Mutations in a minibinder against the Thoeris protein ThsB TIR-like domain-containing protein

Target sequence: MAKRRIFISFDHDDTAQANGFMGLRNIIDNFDFYNHKLDHRINSTDIEYVKRVIREEYIKSASVTVVLIGNKTAQSPWVKWEIEESLRQGKGLLGIRLKGAWGAVPSGIAPDAVGDWQPDKFASWIEWAHKRSMKLRSLS
Starting binder sequence: DDEENYAVAEEYIEMLKEYGLEDLEEQLREALKEFKESSKKGDEKPRLRFFILLKIAMNVLLHFFQ

Folding the sequences together gives this model.
């Protein structure tokens, strides 16, 4: 299997659980860290600058955006923007329900692109989402 | 829980240092300090910067192969 660069999108309230997702790098085959130098200093005084960095560096370089769905994710303006930008760039889009979460799926994620917390399946779901996005882009 | 989020940030600061990502390490360390200080003043910008930088740190360190 080849590794796929992903962008993870989540509401700030779910930061600890997003770290739990990151922890899977130690116990799941084909899930590994990749060192990437940041070429830009993030300036905290301009939200539009931060959006440009996320859009032009992290979403652009990813093949798939993985949305970690917690209890308030569907109401997160930041997650909504990340989904919309990922769709605009033609990226794969995959929702993963965080363990124990009961919240709604954010708008923009197809119902068949959402899975429950099943770490042994995440790699295949990410690859599926990428291939789906490539098929859709070839038809447009 | 702010204390849990501080612990997460410290974990990523150490990983960024280990991987030689000095600019992002410095920025996250600064953002953590400002976030801790801003909790007494209710300033939303240090909080937002902290969580954005932490999300970026996670994404810099993360990749996936097929």
């Amino acid at each position: 299997m080849a590794k796929r660069r992903i962008f993870i999108s989540f509401d700030h309230d779910d930061t600890a659980q997003a770290n739990g997702f990151m922890g899977l790098r130690n116990i799941i085959d084909n899930f590994d860290f990749y060192n990437h130098k940041l070429d830009h200093r993030i300036n905290s005084t301009d939200i539009e600058y931060v959006k440009r960095v996320i859009r032009e560096e992290y979403i652009k370089s990813a093949s798939v955006t993985v949305v970690l769905i917690g209890n308030k994710t569907a109401q997160s303006p930041w997650v909504k923007w990340e989904i919309e930008e990922s769709l605009r760039q033609g990226k794969g889009l995959l929702g993963i329900r965080l363990k124990g979460a009961w919240g709604a799926v954010p708008s923009g994620i197809a119902p068949d692109a959402v899975g429950d917390w099943q770490p042994d399946k995440f790699a295949s779901w990410i690859e599926w989402a990428h291939k789906r996005s490539m098929k859709l882009r070839s038809l447009s | 829980d702010d204390e849990e989020n501080y612990a997460v940030a410290e974990e990523y600061i150490e990983m960024l240092k280990e991987y030689g990502l000095e600019d992002l390490e410095e920025q996250l360390r600064e953002a953590l300090k400002e976030f801790k200080e801003s909790s007494k003043k209710g300033d939303e910008k240090p909080r937002l910067r902290f969580f954005i930088l932490l999300k970026i740190a996670m994404n810099v360190l993360l990749h996936f192969f097929q």

Structures and changes in binding alike are computed by a model; none of them has been observed in an experiment.

Introduced into this binder, Y12R and L53R together are predicted to be a setback for binding, and a large one. In the starting design, Tyr12 on helix 1 hydrogen-bonds to the target's Asn19 and packs on it and on Met22, while Leu53 on helix 3 packs on the target's Ile42. The model finds no dependable placement for the variant, so its new contacts are unknown. A likely reason is that two positive charges replace side chains that were covering apolar surface. The starting design remains the current lead.

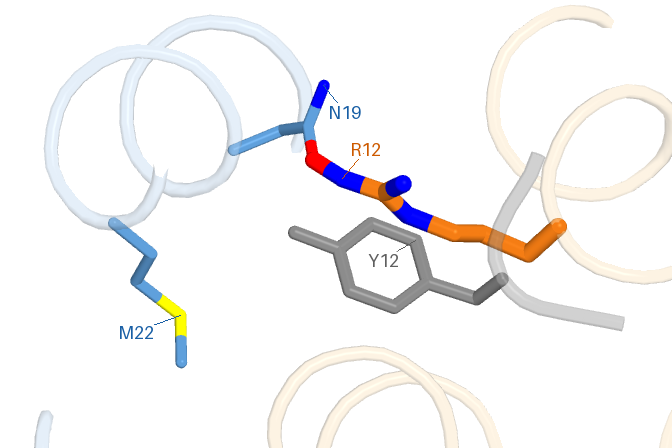
Close-up of Y12R, with the old side chain in gray, the new one in orange and the target's Asn19 and Met22 in blue. These views use one predicted model apiece and draw its polar contacts as dashes; only those that persist from model to model count as bonds in the text.

Given I52F and N59W, the variant is expected to fall short of the current lead in binding the target. Both positions are on helix 3. Ile52 packs on the target's Val50 and Trp78; Asn59 packs on Phe7, and its side chain hydrogen-bonds to the backbone of Ile8. Again the modelled placement is unreliable. Both new side chains are much larger, and tryptophan cannot replace the amide of asparagine, so crowding and a lost hydrogen bond are plausible causes. Neither mutation is kept.

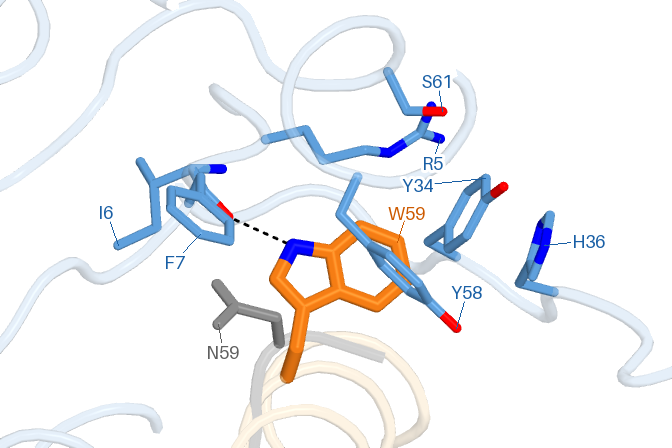
Close-up of N59W, with the target's Arg5, Ile6, Phe7, Tyr34, His36, Tyr58 and Ser61.

Tagged L24F and F65N, the binder is now predicted to bind the target more readily. On helix 2, Phe24 packs on the target's Leu38 just as Leu24 did. In the C-terminal tail, Phe65 packed on Lys3; Asn65 touches both Lys3 and Asn30. A polar side chain probably suits these polar neighbors better than an exposed phenyl ring, though the round does not separate the two mutations. Both are carried forward in the new current lead.

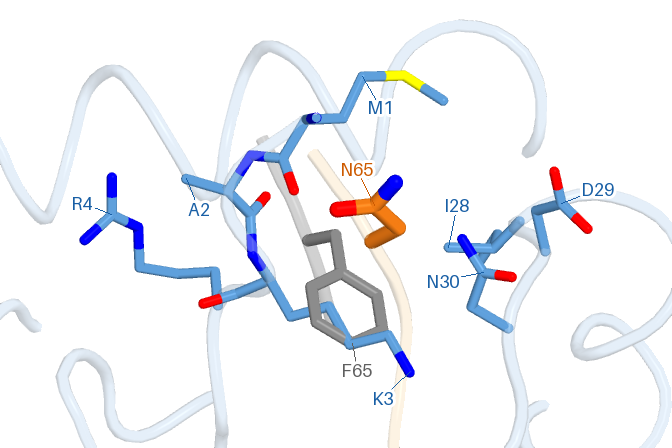
Close-up of F65N, with the target's Met1, Ala2, Lys3, Arg4, Ile28, Asp29 and Asn30.

Quick pass on Y12R, this time alone: it seems to hurt predicted binding. Arg12 keeps a hydrogen bond to the target's Asn19 but loses the packing on Asn19 and Met22 that Tyr12 provides. The inference is that the aromatic face matters here as well as the polar contact. Elsewhere, Phe51 loses its packing on Thr15 and Met58 its packing on Ile8. Tyr12 stays.

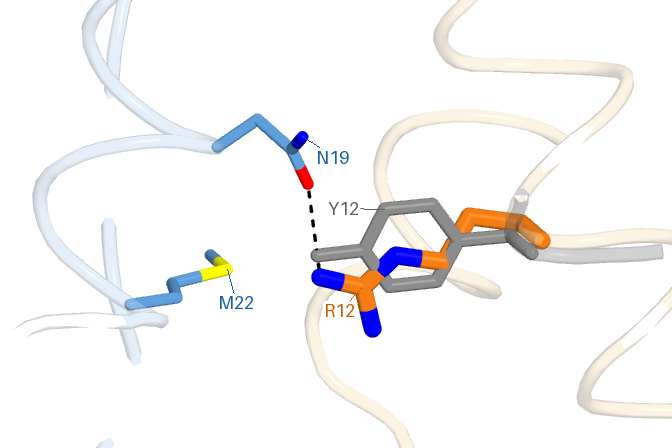
Close-up of Y12R in the current lead, with the target's Asn19 and Met22.

Binding to the target under F24R and L53K is predicted to be impaired. Phe24 gives up its packing on the target's Leu38; Arg24 instead packs on Ile42 and hydrogen-bonds to the backbone of His40. Lys53 trades Leu53's packing on Ile42 for a hydrogen bond to that residue's backbone. Both changes swap apolar contact for charge, which may cost more than the new hydrogen bonds return. The current lead keeps Phe24 and Leu53.

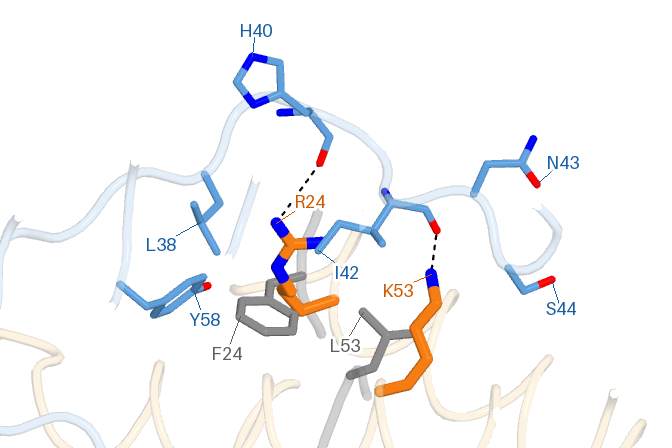
Close-up of F24R and L53K, with the target's Leu38, His40, Ile42, Asn43, Ser44 and Tyr58.

Evaluated: N5S and H63I. This binder is predicted to bind about as strongly as the current lead. Asn5, on helix 1, only grazes the target's Thr15 and Ala16, and Ser5 grazes Thr15 alone. His63, near the end of helix 3, packs on Lys3, Arg5 and Asp32; Ile63 packs on Lys3, Asp32, Phe33 and Tyr34 and pairs backbone to backbone with Asp32. The added apolar contact may offset the loss of a polar ring. Neither mutation is adopted.

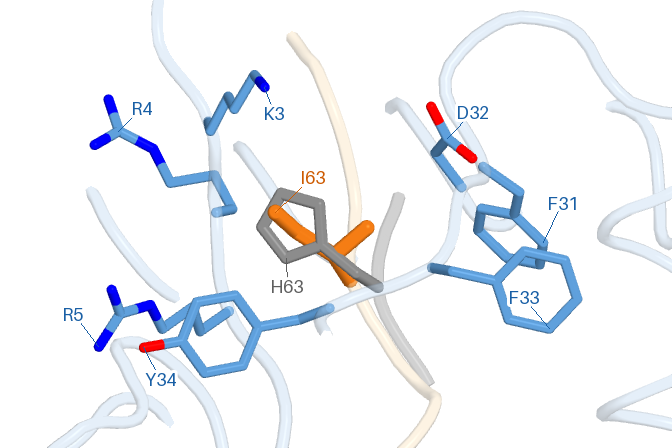
Close-up of H63I, with the target's Lys3, Arg4, Arg5, Phe31, Asp32, Phe33 and Tyr34.

Introduced into this binder, M58F and N59Q are predicted to be a setback for binding. Met58 packs on the target's Ile8, Phe10, Ala18, Asn19 and Met22; Phe58 keeps all of these except Asn19. Gln59 retains the hydrogen bond to the backbone of Ile8 and the packing on Phe7, but exchanges packing on Ile8 for Tyr58. The binder also shifts, and Lys55 loses its hydrogen bond to the backbone of Phe10. The larger side chains may force that movement. Met58 and Asn59 remain.

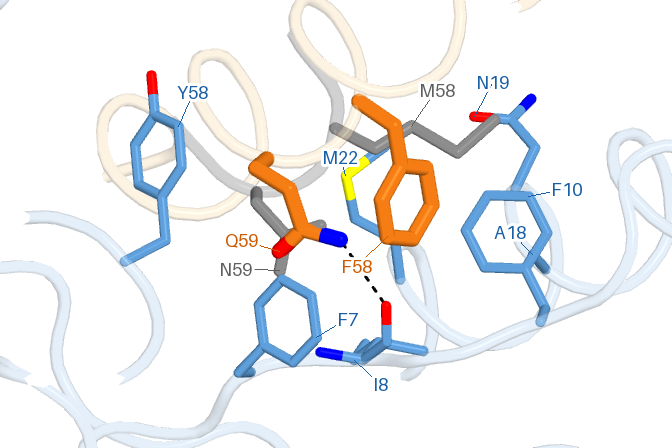
Close-up of M58F and N59Q, with the target's Phe7, Ile8, Phe10, Ala18, Asn19, Met22 and Tyr58.

Given E4W and L62W, the variant is expected to fall short of the current lead in binding the target. Glu4, at the start of helix 1, packs on the target's Ala16, whereas Trp4 makes only marginal contact there. On helix 3, Leu62 packs on Ile6, Ile8, Phe21 and Met22; Trp62 keeps these and adds Arg25 and Ile28. More contact at position 62 therefore does not rescue the pair, perhaps because the bulk disturbs its surroundings: Phe51 and Met58 lose contacts elsewhere. The current lead is unchanged.

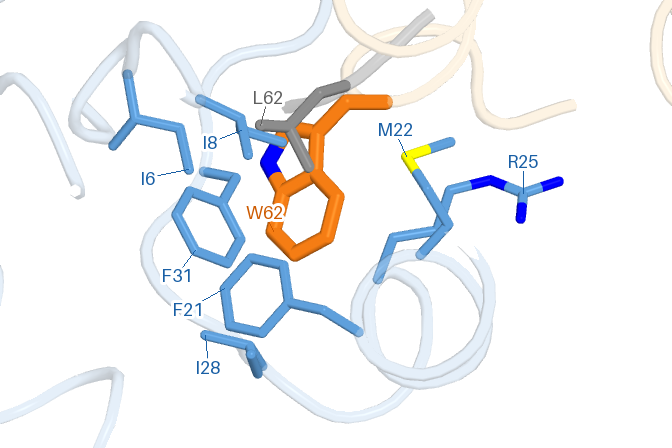
Close-up of L62W, with the target's Ile6, Ile8, Phe21, Met22, Arg25, Ile28 and Phe31.

Tagged E30I and L62R, the binder is now predicted to bind the target far less readily. On helix 2, Glu30 forms a salt bridge with the target's Arg41, which isoleucine cannot form. Leu62 sits among Ile6, Ile8, Phe21 and Met22, an apolar setting poorly suited to arginine's charge. The variant has no trustworthy modelled placement, and the round cannot say which mutation does more harm. Both are dropped.

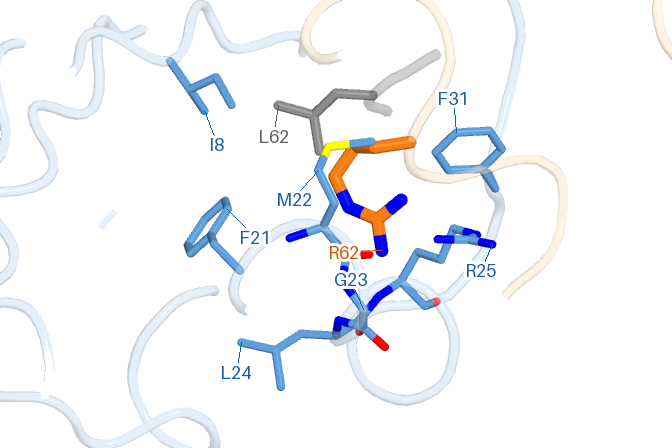
Close-up of L62R, with the variant laid onto the earlier design's pose and the target's Ile8, Phe21, Met22, Gly23, Leu24, Arg25 and Phe31.

Quick pass on E11L: it seems to hurt predicted binding. Glu11 on helix 1 hydrogen-bonds to the target's Asn19, while Leu11 merely brushes it. As this is the only mutation in the round, the loss is its own, and the likely reason is that leucine has no polar group to offer the asparagine. Phe51 also loses contact with Thr15. Glu11 stays.

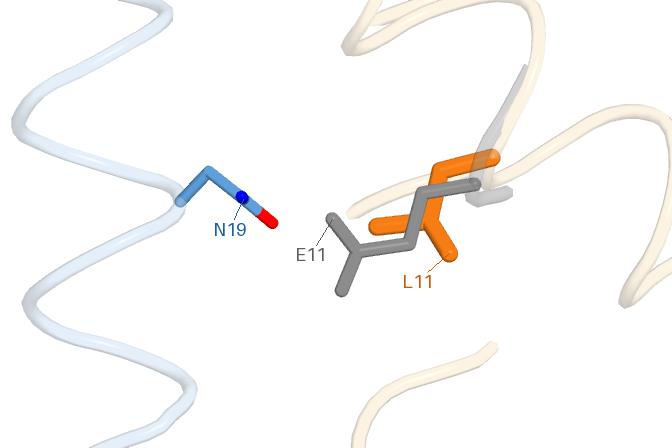
Close-up of E11L, with the target's Asn19.

Binding to the target under F64Y is predicted to be improved. In the tail, Phe64 packs on the target's Ile6, Phe21 and Ile126 and pairs backbone to backbone with Arg4. With tyrosine the binder shifts, and Tyr64 packs on Asn35 instead. Phe24 now also reaches Ile42, Leu53 packs on Ser44, and Arg49 hydrogen-bonds to Ser44. Tyrosine's hydroxyl may make it more at ease than phenylalanine beside a polar residue. F64Y is carried forward in the new current lead.

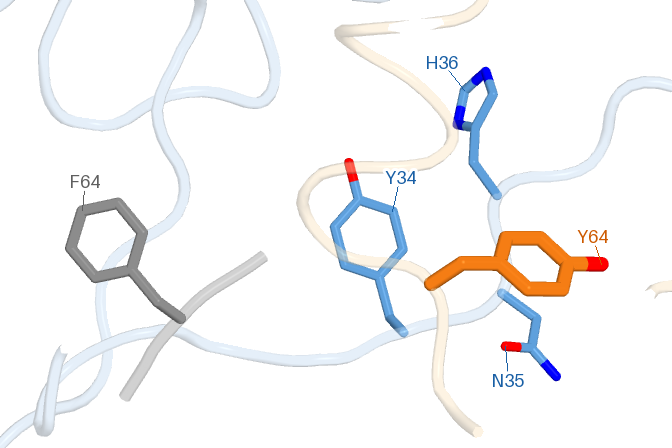
Close-up of F64Y, with the old binder laid onto the new pose and the target's Tyr34, Asn35 and His36.

Evaluated: L62F. This binder is predicted to bind about as strongly as the current lead. After the shift, Leu62 packs on the target's Ile6, Met22, Arg25 and Phe31. Phe62 touches Ile6, Ile8, Phe21, Met22, Arg25 and Ile28, and its backbone hydrogen-bonds to Arg25. Those gains may be offset by losses elsewhere, since Tyr12 leaves Met22 and Phe24 leaves Ile42. Leu62 is retained.

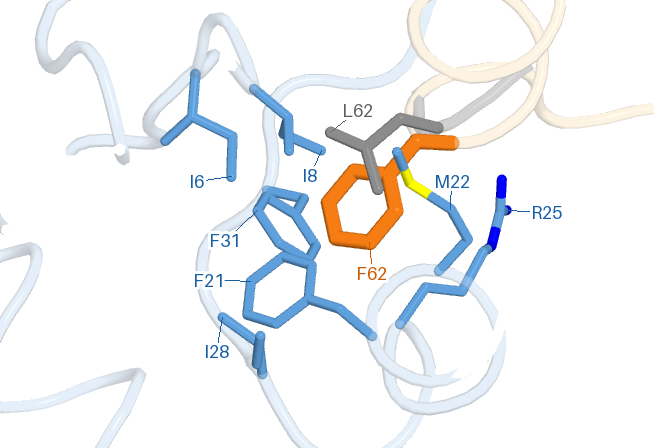
Close-up of L62F, with the target's Ile6, Ile8, Phe21, Met22, Arg25, Ile28 and Phe31.

Introduced into this binder, L21F and H63N are predicted to be a large setback for binding. Residue 21, in the loop before helix 2, has only marginal contact, with the target's Leu38 before and Asn35 after. Asn63 keeps His63's packing on Arg5 and its hydrogen bond to the backbone of Ile6, but loses packing on Ile6 and Tyr34, and its backbone pairing moves from Tyr34 to Phe33. The smaller, non-aromatic side chain may cover this strand less well. The current lead stands.

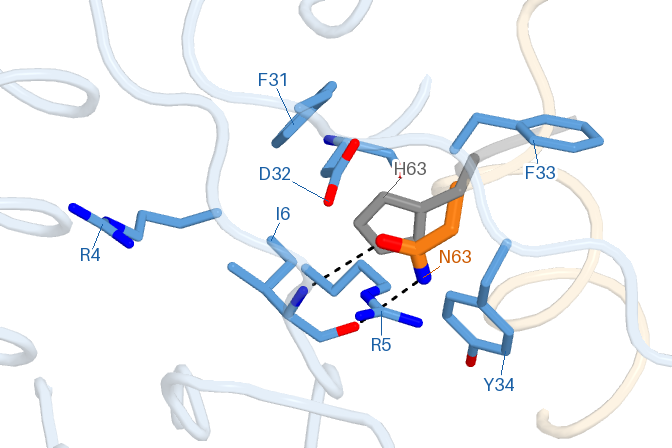
Close-up of H63N, with the target's Arg4, Arg5, Ile6, Phe31, Asp32, Phe33 and Tyr34.

Given Q27D and L62F, the variant is expected to fall far short of the current lead in binding the target. Gln27 on helix 2 packs on the target's Arg41 and hydrogen-bonds to the backbone of Ile42. Asp27 gains a salt bridge with Arg41 but loses that hydrogen bond. Phe62 packs on Ile8, Met22 and Arg25, without Leu62's contacts to Ile6 and Phe31. These contacts do not explain so large a drop, particularly as L62F alone is about neutral. Neither mutation is kept.

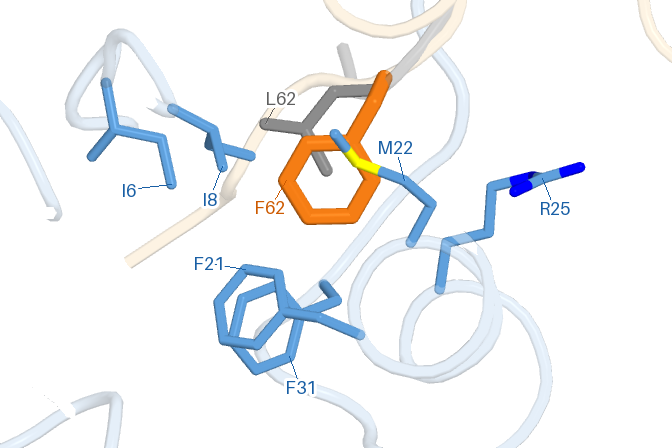
Close-up of L62F in the variant that also carries Q27D, with the target's Ile6, Ile8, Phe21, Met22, Arg25 and Phe31.

Tagged N5D and M15F, the binder is now predicted to bind the target far less readily. Asp5 grazes the target's Thr15 and Ala16 exactly as Asn5 does, and residue 15 on helix 1 has no lasting target contact with either side chain. Val8 loses its packing on Ala16, Phe24 leaves Ile42, and Arg49 loses its hydrogen bond to Ser44. The direct contacts leave the size of the loss unexplained. Asn5 and Met15 stay.

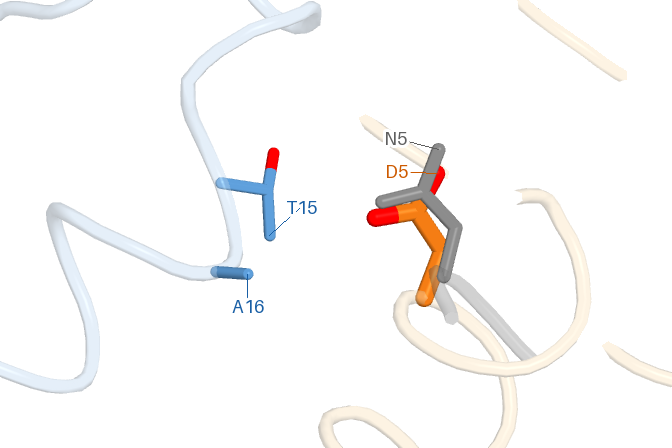
Close-up of N5D, with the target's Thr15 and Ala16.

Quick pass on V8I and Q66N: the pair seems to hurt predicted binding. On helix 1, Ile8 packs on the target's Ala16 and Asn19 just as Val8 does. At the end of the tail, Gln66 lightly touches Arg25 and Asn26, and the shorter Asn66 has no lasting contact. Gln27 also stops packing on Arg41, and Arg49 loses Ser44. Which mutation causes this is unclear. The current lead is unchanged.

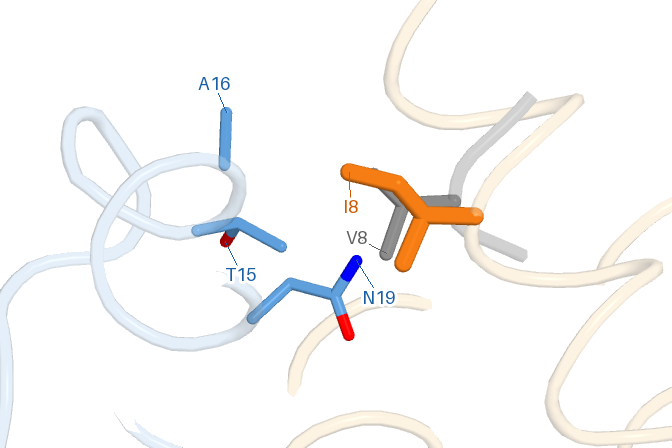
Close-up of V8I, with the target's Thr15, Ala16 and Asn19.

Binding to the target under K55H and H63N is predicted to be badly impaired. On helix 3, Lys55 forms a salt bridge with the target's Glu82 and hydrogen-bonds to the backbone of Phe10. His55 still packs on Phe10, but it loses the salt bridge, and its hydrogen bond moves to the backbone of Ile8. Asn63 gives up packing on Arg5, Ile6 and Tyr34 for packing on Phe31. Losing lysine's charge opposite a glutamate is a plausible contributor, but the two mutations are not separated. Lys55 and His63 remain.

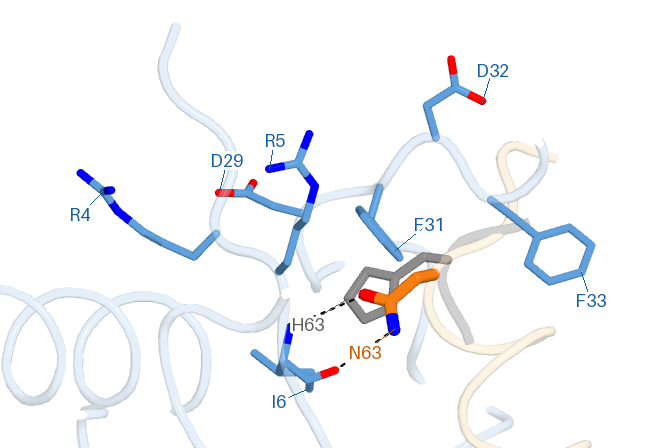
Close-up of H63N in the variant that also carries K55H, with the target's Arg4, Arg5, Ile6, Asp29, Phe31, Asp32 and Phe33.

Evaluated: Q27D and L48E. This binder is predicted to bind more strongly than the current lead. Asp27 gains a salt bridge with the target's Arg41, keeps the hydrogen bond to the backbone of Ile42, and packs on Arg41, Ile42 and Asn43. At the start of helix 3, Leu48 packed on Ile47, whereas Glu48 hydrogen-bonds to Trp78. Asp23 and Glu26 also pack on Arg41. Added negative charge around an arginine is a reasonable explanation, though credit cannot be divided between the mutations. Both are carried forward.

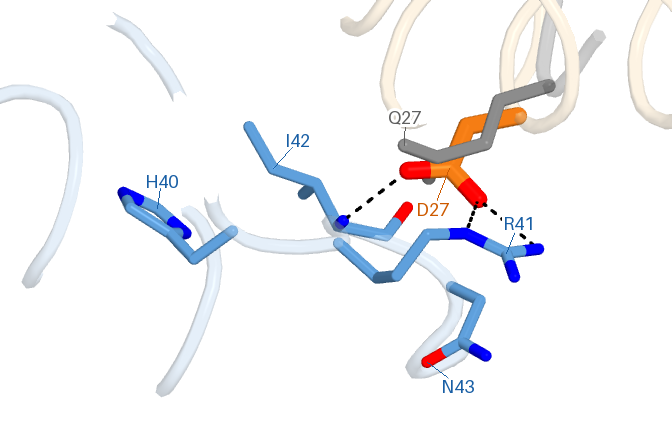
Close-up of Q27D, with the target's His40, Arg41, Ile42 and Asn43.

This last variant is the best design overall, predicted to bind far more strongly than the starting one. It carries L24F, Q27D, L48E, F64Y and F65N.

Final binder sequence: DDEENYAVAEEYIEMLKEYGLEDFEEDLREALKEFKESSKKGDEKPRERFFILLKIAMNVLLHYNQ

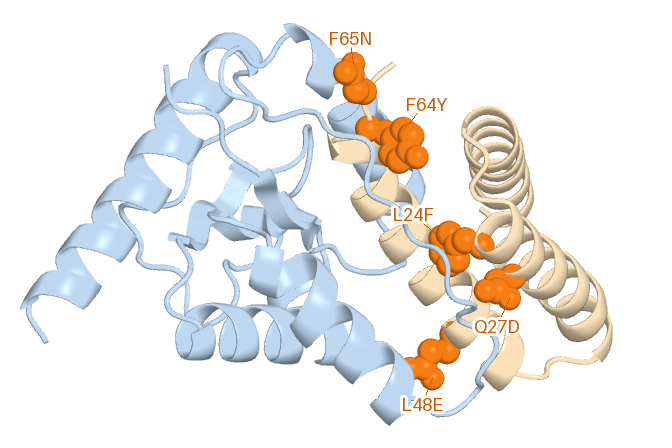
The whole final complex, with the target in pale blue, the binder in pale orange and the side chains that differ from the start as orange spheres.

The predictions favor a binder that meets each part of this target with matching chemistry. On helix 1, Tyr12 should stay aromatic and polar for the target's Asn19 and Met22, and Glu11 should stay polar for Asn19; each position has a single-mutation loss behind it. On helix 2, acids at positions 23, 26, 27 and 30 surround the target's Arg41. Asp27 appears in both a gain and a large loss, so its value seems to depend on its partners. Position 24 appears to want an apolar side chain facing Leu38 and Ile42.

Helix 3 carries much of the interface. Leu53 is best left apolar against Ile42, since both charged replacements appear in losing pairs. Leu62 tolerates phenylalanine when changed alone, while tryptophan and arginine appear only in losing pairs. Ile52, Met58 and Asn59 look poorly suited to larger replacements, and Lys55 is worth keeping opposite Glu82, although these lessons also rest on paired mutations. At position 63, isoleucine is tolerated alongside N5S, whereas asparagine appears in two large losses. In the tail, tyrosine at 64 is favored on its own evidence, and asparagine at 65 arrives with a gain it shares. The main things to avoid are positive charge on the apolar patches, the loss of polar partners for Asn19, and the assumption that more contact always means stronger predicted binding.